Target, a putative bacterial pterin-4-alpha-carbinolamine dehydratase: MPAISKLPDADVTRELATLDGWIREGDKITREYKFADFVTAFSFMAGAALAAEKMDHHPEWFNVYNKVRVHLTTHDAGGISAFDFQLARTMDTQARRLLG

Starting design, a 91-residue minibinder: SKNEMLKTGLDIMQVILDRMREVTKDDPAGYSAEGFQAIKDFGESLDRLKKMYDAGEKITDDQLQDFFNKFTKAWNLVMVQYQKNRAARNQ

In silico complex, binder last:
Amino acid sequence: MPAISKLPDADVTRELATLDGWIREGDKITREYKFADFVTAFSFMAGAALAAEKMDHHPEWFNVYNKVRVHLTTHDAGGISAFDFQLARTMDTQARRLLG
Amino acid sequence: SKNEMLKTGLDIMQVILDRMREVTKDDPAGYSAEGFQAIKDFGESLDRLKKMYDAGEKITDDQLQDFFNKFTKAWNLVMVQYQKNRAARNQ
């Protein structure tokens, strides 16, 4: 379904409870990933960028060496939506493969 | 291997660069001058890294960090902006 709505606060809390390392910061959910080295962080961001394109849903993110900080929100919904949690899970899956 | 991860990552970054160029070409008024400059800087940095890789030169952590700064700047100014532009069209 292309249209998506903002999740109620209770649903955001419930969804966050199913994840590790993600926190709510206002209208965003945020996680920092820490990898063994810079090339691994690079591989993560490249793979996550392709996943973002496939979903047509794009994180805001920042990187310093082996650390990647990711912010997810859904502008179409005016806040946090199911798409943010879907991408978060995809990113977590990709990260688990790289973290060992 | 780290070499395979690096090569695959550089190939992916080219795909992402091509996408940034496509969305800005399709809707140039939707993006800032800073966004267009960020794409140019990202592309030049990617070309430099690819040439170093092809020549067998070691890419240092500082060089890779510089590339990432350009990539994430372009991504935030273009691909995040693309989402905002889509949201505005849907209202």

The binder meets the site with its first and third helices. The first lies along a largely nonpolar target helix that presents Val39, Phe42, Ala46 and Leu50. The third runs from target Phe38, past Trp61 and the loop holding His58, to an acidic patch formed by Asp56 and Asp76.

All structures and binding effects described here, however plausible, are computed predictions rather than measurements. Each variant is compared with the baseline, the best design so far, which is initially the starting design.

## Variant 1: Trp75 to Phe

Binder Trp75 rests against target Ala49, Ala52, His58, Pro59 and Trp61 and hydrogen-bonds to the Pro59 backbone. Substitution with Phe is predicted to weaken binding and is not kept. Phe retains His58, Pro59 and Trp61 but loses the alanines and the hydrogen bond. A smaller ring with no polar group may suit this pocket less well.

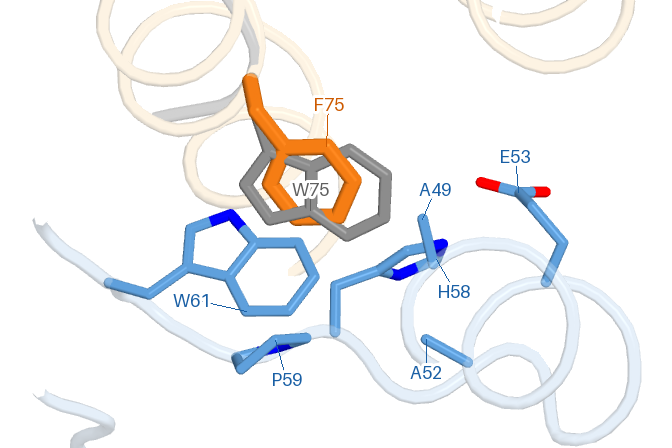
Trp75 to Phe, with the old side chain gray, the new one orange, and target residues including Ala49, His58, Pro59 and Trp61 blue. Here and below, any dashes link polar atoms that lie close in one sampled model; some don't hold up in repeat predictions, and the text doesn't count them.

## Variant 2: Asn69 to Glu

Binder Asn69 only grazes target Asn63. Changing it to Glu is predicted to be neutral, so the baseline stands. Glu finds no lasting partner, and binder Gln65 loses its hydrogen bonds to target Asn63, apparently at little cost.

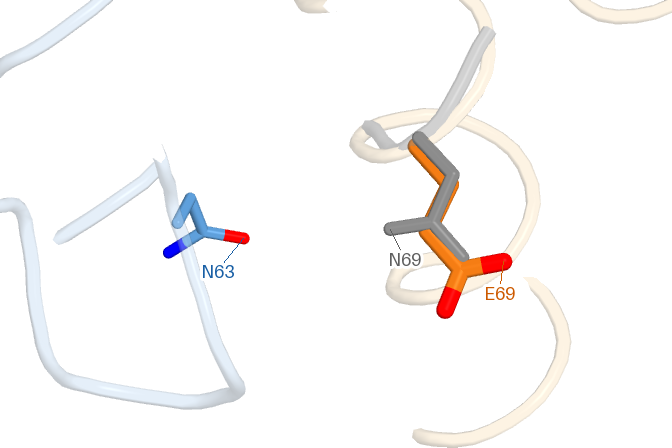
Asn69 to Glu, shown with target Asn63.

## Variant 3: Thr72 to Tyr

Binder Thr72 makes marginal contact with target Met45 and Trp61. The Tyr variant is inferior by the score and is set aside. The new ring lies against target Trp61 and Phe62, and the backbone of binder Ala87 gains a hydrogen bond to target Asp76. These gains do not explain the decline.

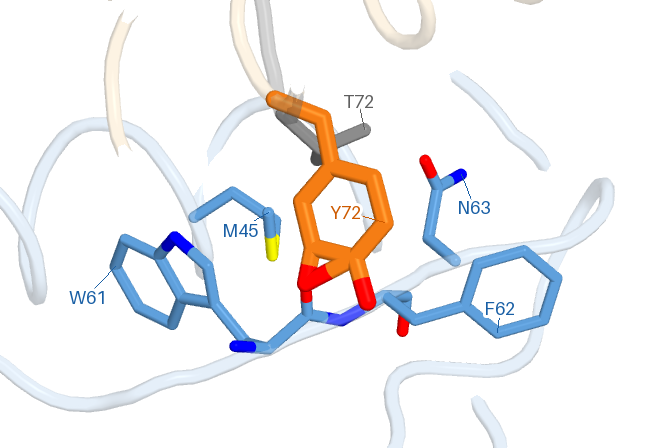
Thr72 to Tyr, with target Met45, Trp61, Phe62 and Asn63.

## Variant 4: Trp75 to Val and Met79 to Arg

Binder Trp75 fills the pocket between target Ala49 and Trp61, while Met79, a helical turn further on, leans on target His58. With Val and Arg in their places, the design is predicted to bind far more weakly, and neither is retained.

Val hardly reaches target Pro59 and Trp61. Arg forms salt bridges with target Glu53 and Asp56 and a hydrogen bond to His58, but binder Asn76, Tyr82 and Gln83 lose interactions. The new charge pairs probably cannot offset an emptied pocket, although the two effects are not separated.

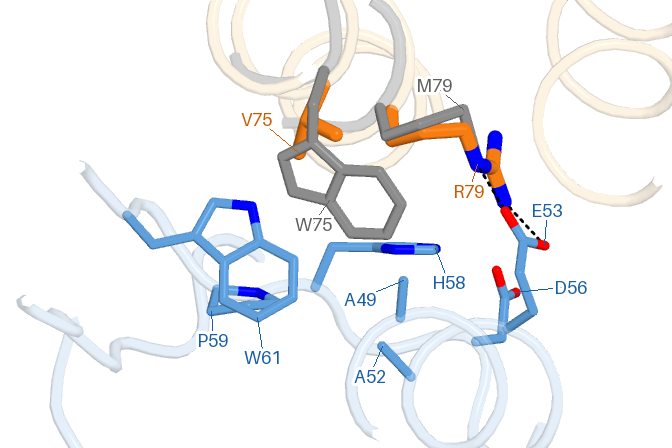
Trp75 to Val and Met79 to Arg, with target residues including Glu53, Asp56, His58 and Trp61.

## Variant 5: Met79 to Val

Binder Met79, which contacts target His58, is now replaced alone by Val. The substitution is predicted to be deleterious, and Met stays. Val still touches His58, while the distant binder Phe68 loses target Ala41. The contacts offer no clear cause, though a short, β-branched residue may cover the histidine less well and is less favorable in a helix.

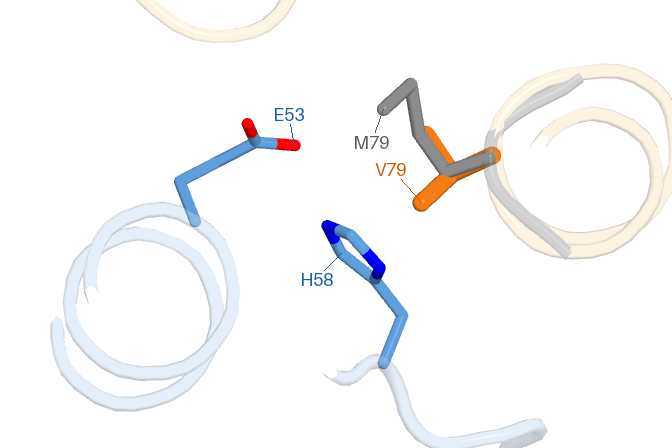
Met79 to Val, with target Glu53 and His58.

## Variant 6: Asn76 to Thr

Binder Asn76 hydrogen-bonds to the backbone of target Trp61. Thr is predicted to destabilize the complex greatly, leaving the baseline unchanged. The variant cannot be placed reliably on the target, so its contacts are unknown. The hydrogen bond may matter in this particular sequence context, but that is conjecture.

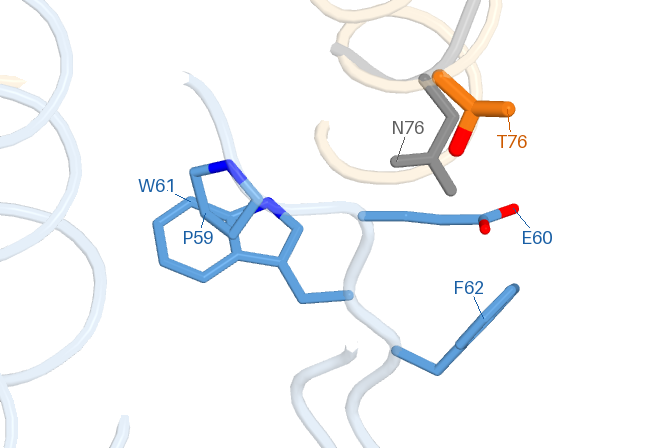
Asn76 to Thr, with the variant overlaid on the baseline pose beside target Pro59, Glu60, Trp61 and Phe62.

## Variant 7: Ile12 to Leu and Tyr82 to Thr

Binder Ile12 touches target Ala46 and Leu50, and binder Tyr82 lies against target Asp56 and His58, hydrogen-bonding to the aspartate. The pair of substitutions is predicted to weaken binding and is dropped.

Leu keeps only Ala46, and Thr has no persistent contact. Binder Asn76 also loses its bond to target Trp61, and binder Val80 parts from target Glu60. Either substitution could be responsible, since both reduce contact.

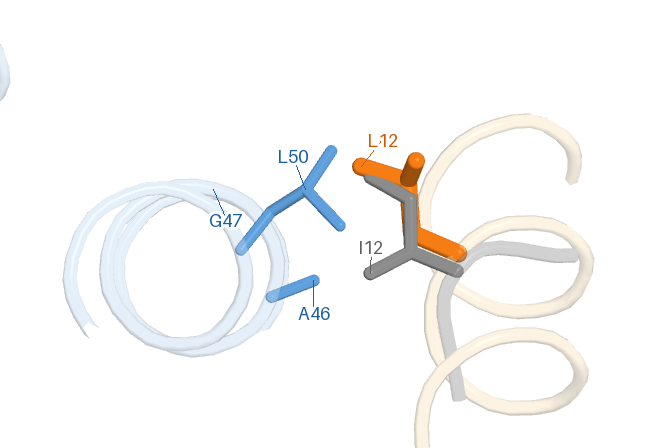
Ile12 to Leu, with target Ala46, Gly47 and Leu50.

## Variant 8: Tyr82 to Lys

Binder Tyr82, the neighbor of target Asp56 and His58, is replaced by Lys. This variant is predicted to bind more tightly and becomes the baseline.

Lys forms a salt bridge with Asp56, and a positive charge plausibly suits this acidic patch better than a neutral hydroxyl. Elsewhere, binder Gln65, Thr72 and Ala87 gain interactions with target Val64, Trp61 and Asp76, respectively. Binder Gln65 gives up a hydrogen bond to target Asn63, binder Phe68 leaves target Ala41, and binder Asn76 no longer bonds to the Trp61 backbone.

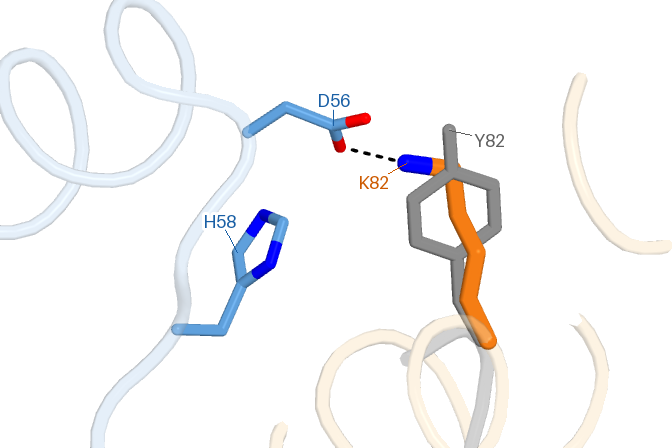
Tyr82 to Lys, with target Asp56 and His58.

## Variant 9: Asp62 to Tyr and Trp75 to Phe

Binder Asp62 hydrogen-bonds to target Tyr65, and binder Trp75 occupies its pocket beside target Pro59. By the score, the double variant is inferior, and it is not carried forward. The new Tyr makes no stable contact, and Phe again loses target Ala49, Ala52 and the Pro59 hydrogen bond. Given variant 1, Phe probably contributes, while the effect of Tyr is unresolved.

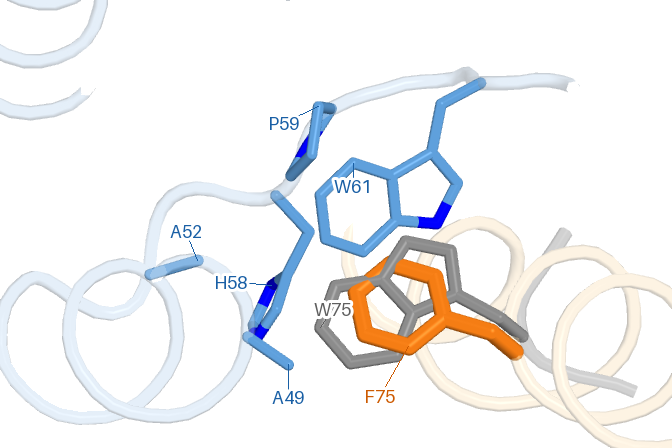
Trp75 to Phe, with target Ala49, Ala52, His58, Pro59 and Trp61.

## Variant 10: Met5 to Thr

In the current baseline, binder Met5 sits against target Val39 and Ser43. Thr leaves predicted binding essentially unchanged and is not adopted. It contacts Val39 alone, which suggests that reaching Ser43 adds little.

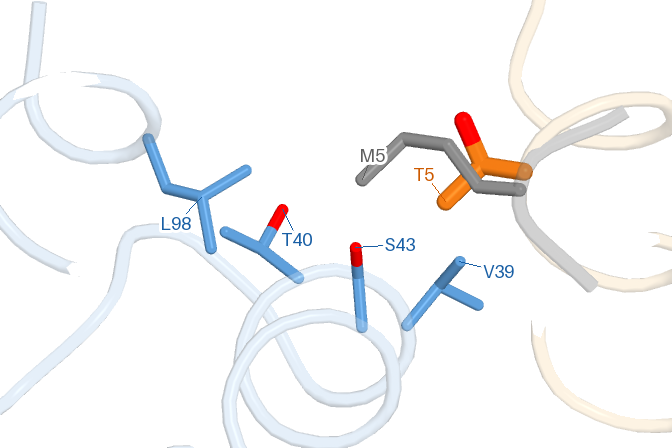
Met5 to Thr, with target Val39, Thr40, Ser43 and Leu98.

## Variant 11: Trp75 to Lys and Arg86 to Asn

Binder Trp75 spans the pocket from target Ala49 to Trp61, and binder Arg86 forms salt bridges with target Asp56 and Asp76. Together the substitutions are predicted to be strongly deleterious, and both are discarded.

Lys preserves the hydrogen bond to the target Pro59 backbone but none of the ring's packing. Asn merely brushes Asp56, and binder Ala87 loses interactions with target His75 and Asp76. Lost packing and lost charge pairing may both contribute.

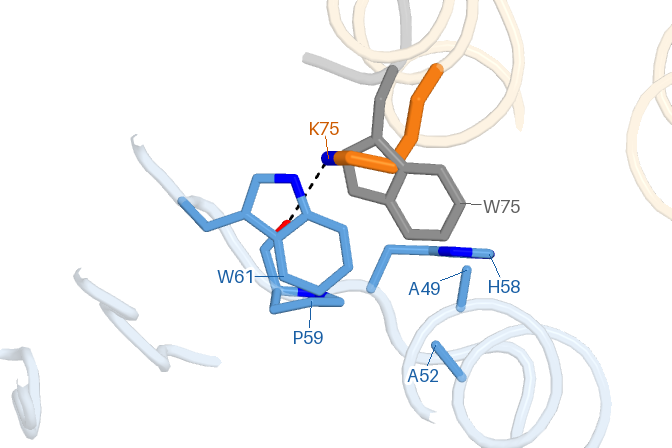
Trp75 to Lys, with target Ala49, Ala52, His58, Pro59 and Trp61.

## Variant 12: Lys2 to Gln and Ile12 to Leu

Binder Lys2 pairs with target Asp37 and touches Val39, while binder Ile12 meets target Ala46 and Leu50. The variant is predicted to bind more weakly, so the baseline holds.

Gln trades the salt bridge for a hydrogen bond and keeps Val39, and Leu again loses Leu50. Binder Arg19 and Leu64 gain contact with target Glu53 and Phe42, respectively. The recurrence of Leu12 in an inferior variant casts suspicion on it, without isolating its effect.

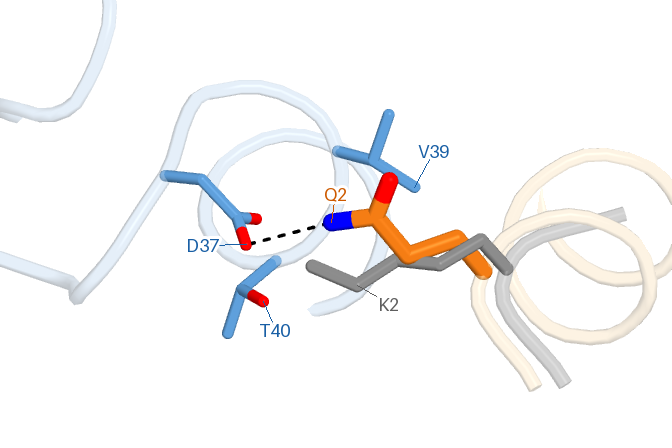
Lys2 to Gln, with target Asp37, Val39 and Thr40.

## Variant 13: Lys2 to Leu

Binder Lys2, the salt-bridge partner of target Asp37, is changed alone to Leu. The predicted effect is neutral, and Lys remains. Leu keeps contact with target Val39, but the salt bridge disappears, as does the bond between binder Asp62 and target Tyr65. The charge pair thus seems dispensable, which points further toward Leu12 as the liability in variant 12.

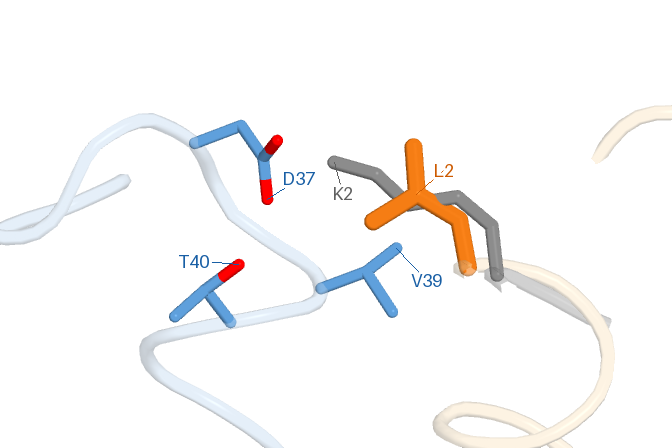
Lys2 to Leu, with target Asp37, Val39 and Thr40.

## Variant 14: Gln83 to Asp

Binder Gln83 rests on target His58 without hydrogen-bonding to it in this baseline. Asp is predicted to strengthen binding and joins Lys82 in the new baseline.

It keeps that contact and hydrogen-bonds to both the backbone and the side chain of His58. These bonds appear to outweigh repulsion from nearby target Asp56, perhaps because binder Lys82 and Arg86 temper the negative charge. Elsewhere, binder Arg19 gains packing with target Glu53, while the interactions that binder Gln65 and Ala87 acquired in variant 8 lapse.

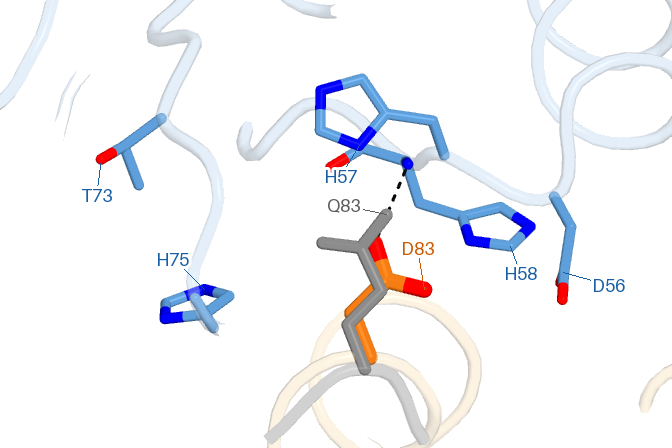
Gln83 to Asp, with target residues including Asp56, His57, His58 and His75.

## Variant 15: Phe68 to Val and Asn76 to Thr

Binder Phe68 contacts target Phe38, Phe42, Met45 and Asn63, whereas binder Asn76 now only skims the target from Pro59 to Phe62. The combination is predicted to stabilize the complex, and both substitutions enter the baseline.

Val retains all but Met45, and Thr has no consistent partner. Binder Leu64 now reaches target Val39 and Phe42, and binder Gln65 regains its bond to Asn63, so the helix may seat better, though neither substitution can be credited alone. The contrast with variant 6 may arise because Asn76 has already lost its hydrogen bond, or because Val68 compensates.

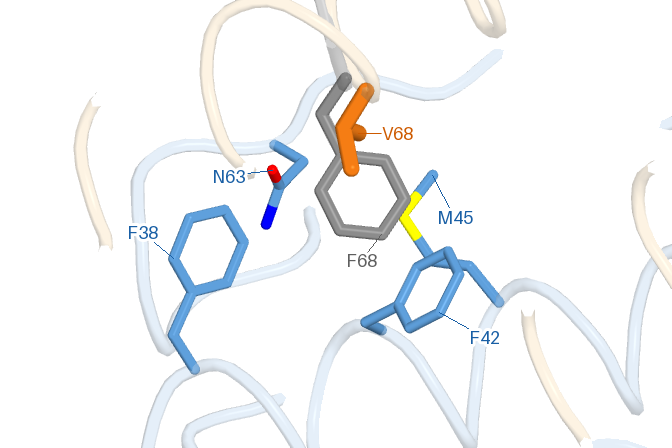
Phe68 to Val, with target Phe38, Phe42, Met45 and Asn63.

## Variant 16: Leu6 to Phe

Binder Leu6 lies against target Phe42. The Phe variant is about equal by the score and is not kept. Its ring also meets Phe42, but binder Val68 loses that contact and binder Leu64 loses target Val39. The added bulk seems to redistribute packing without improving it.

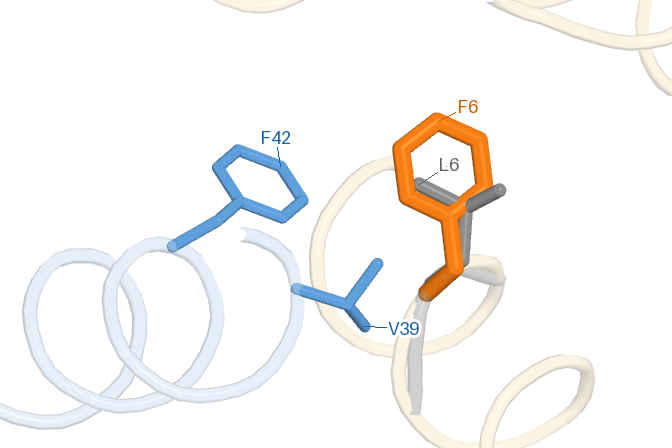
Leu6 to Phe, with target Val39 and Phe42.

## Variant 17: Lys2 to Glu and Asp61 to Asn

Binder Lys2 here pairs with target Asp37 and hydrogen-bonds to Thr40, and binder Asp61 touches target Phe38 and Tyr65. The two substitutions are predicted to be neutral together, and the baseline is retained. Glu contacts only target Val39, while Asn keeps the same aromatic neighbors. Unless the effects cancel, charge probably matters little at either position.

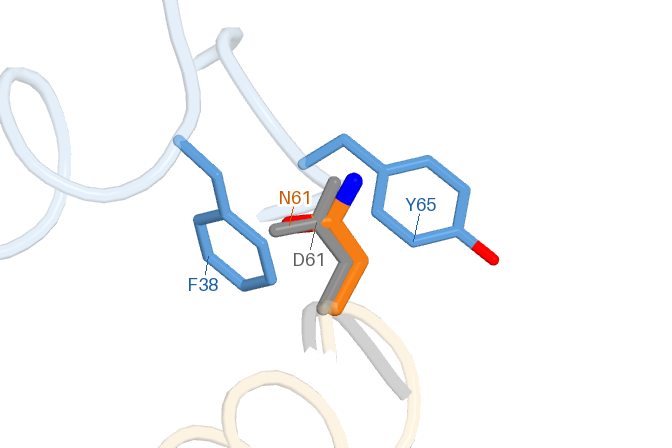
Asp61 to Asn, with target Phe38 and Tyr65.

## Variant 18: Trp75 to Tyr

Binder Trp75 still contacts target Ala49, Ala52, His58, Pro59 and Trp61 and bonds to the Pro59 backbone. With Tyr, the design is predicted to bind about as tightly, and Trp stays.

Tyr loses the alanines and the hydrogen bond just as Phe does, so the contacts do not explain their different outcomes. The hydroxyl may suit the partly polar surroundings, or the altered baseline may be more tolerant.

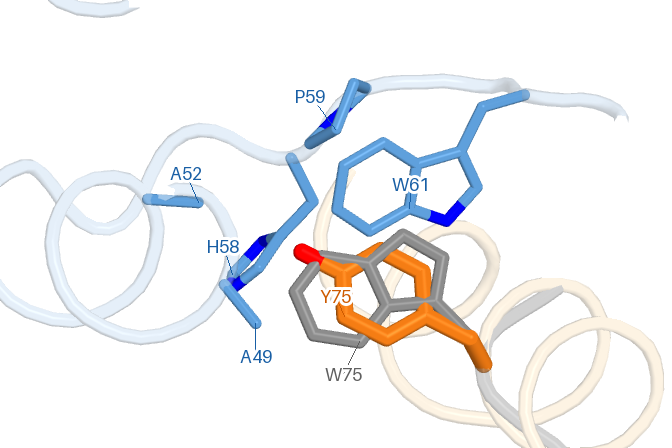
Trp75 to Tyr, with target Ala49, Ala52, His58, Pro59 and Trp61.

## Final design and target preferences

The best design overall is variant 15: SKNEMLKTGLDIMQVILDRMREVTKDDPAGYSAEGFQAIKDFGESLDRLKKMYDAGEKITDDQLQDFVNKFTKAWTLVMVQKDKNRAARNQ

It carries Phe68 to Val, Asn76 to Thr, Tyr82 to Lys and Gln83 to Asp. It is far superior to the starting design by the score, and its interface is modelled with confidence.

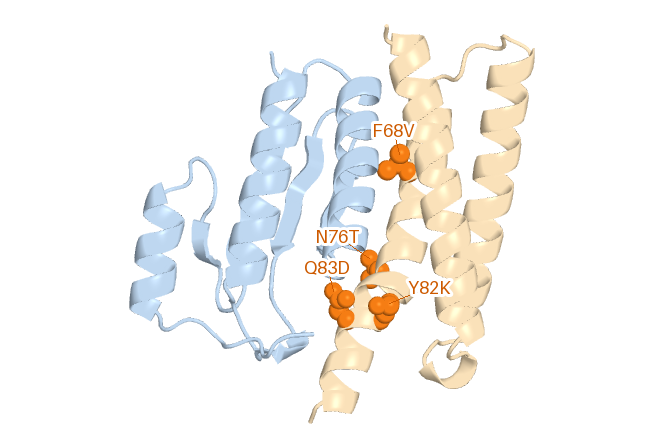
The final complex, with the target pale blue, the binder pale orange and the side chains that differ from the start as orange spheres.

The predictions favor a large aromatic residue, Trp or, in the final context, Tyr, at binder position 75, facing target His58, Pro59 and Trp61. Further along the third helix, they favor Met79 over Val, Lys82 paired with target Asp56, and Asp83 accepting hydrogen bonds from target His58. Binder Arg86 bridges target Asp56 and Asp76, although its contribution is not tested alone. Against the target's nonpolar helix, the preferred design uses hydrophobic residues including Ile12, Leu64 and Val68, the last evaluated only alongside Thr76. Binder positions 2, 5, 6, 61 and 69 appear more permissive.

The predictions disfavor Phe at binder position 75 and Tyr at 72, and, on the evidence of paired substitutions, Val or Lys at 75 and Leu at 12. Thr76 is strongly disfavored in the starting design yet present in the best one, so a substitution is best judged within the sequence that will carry it.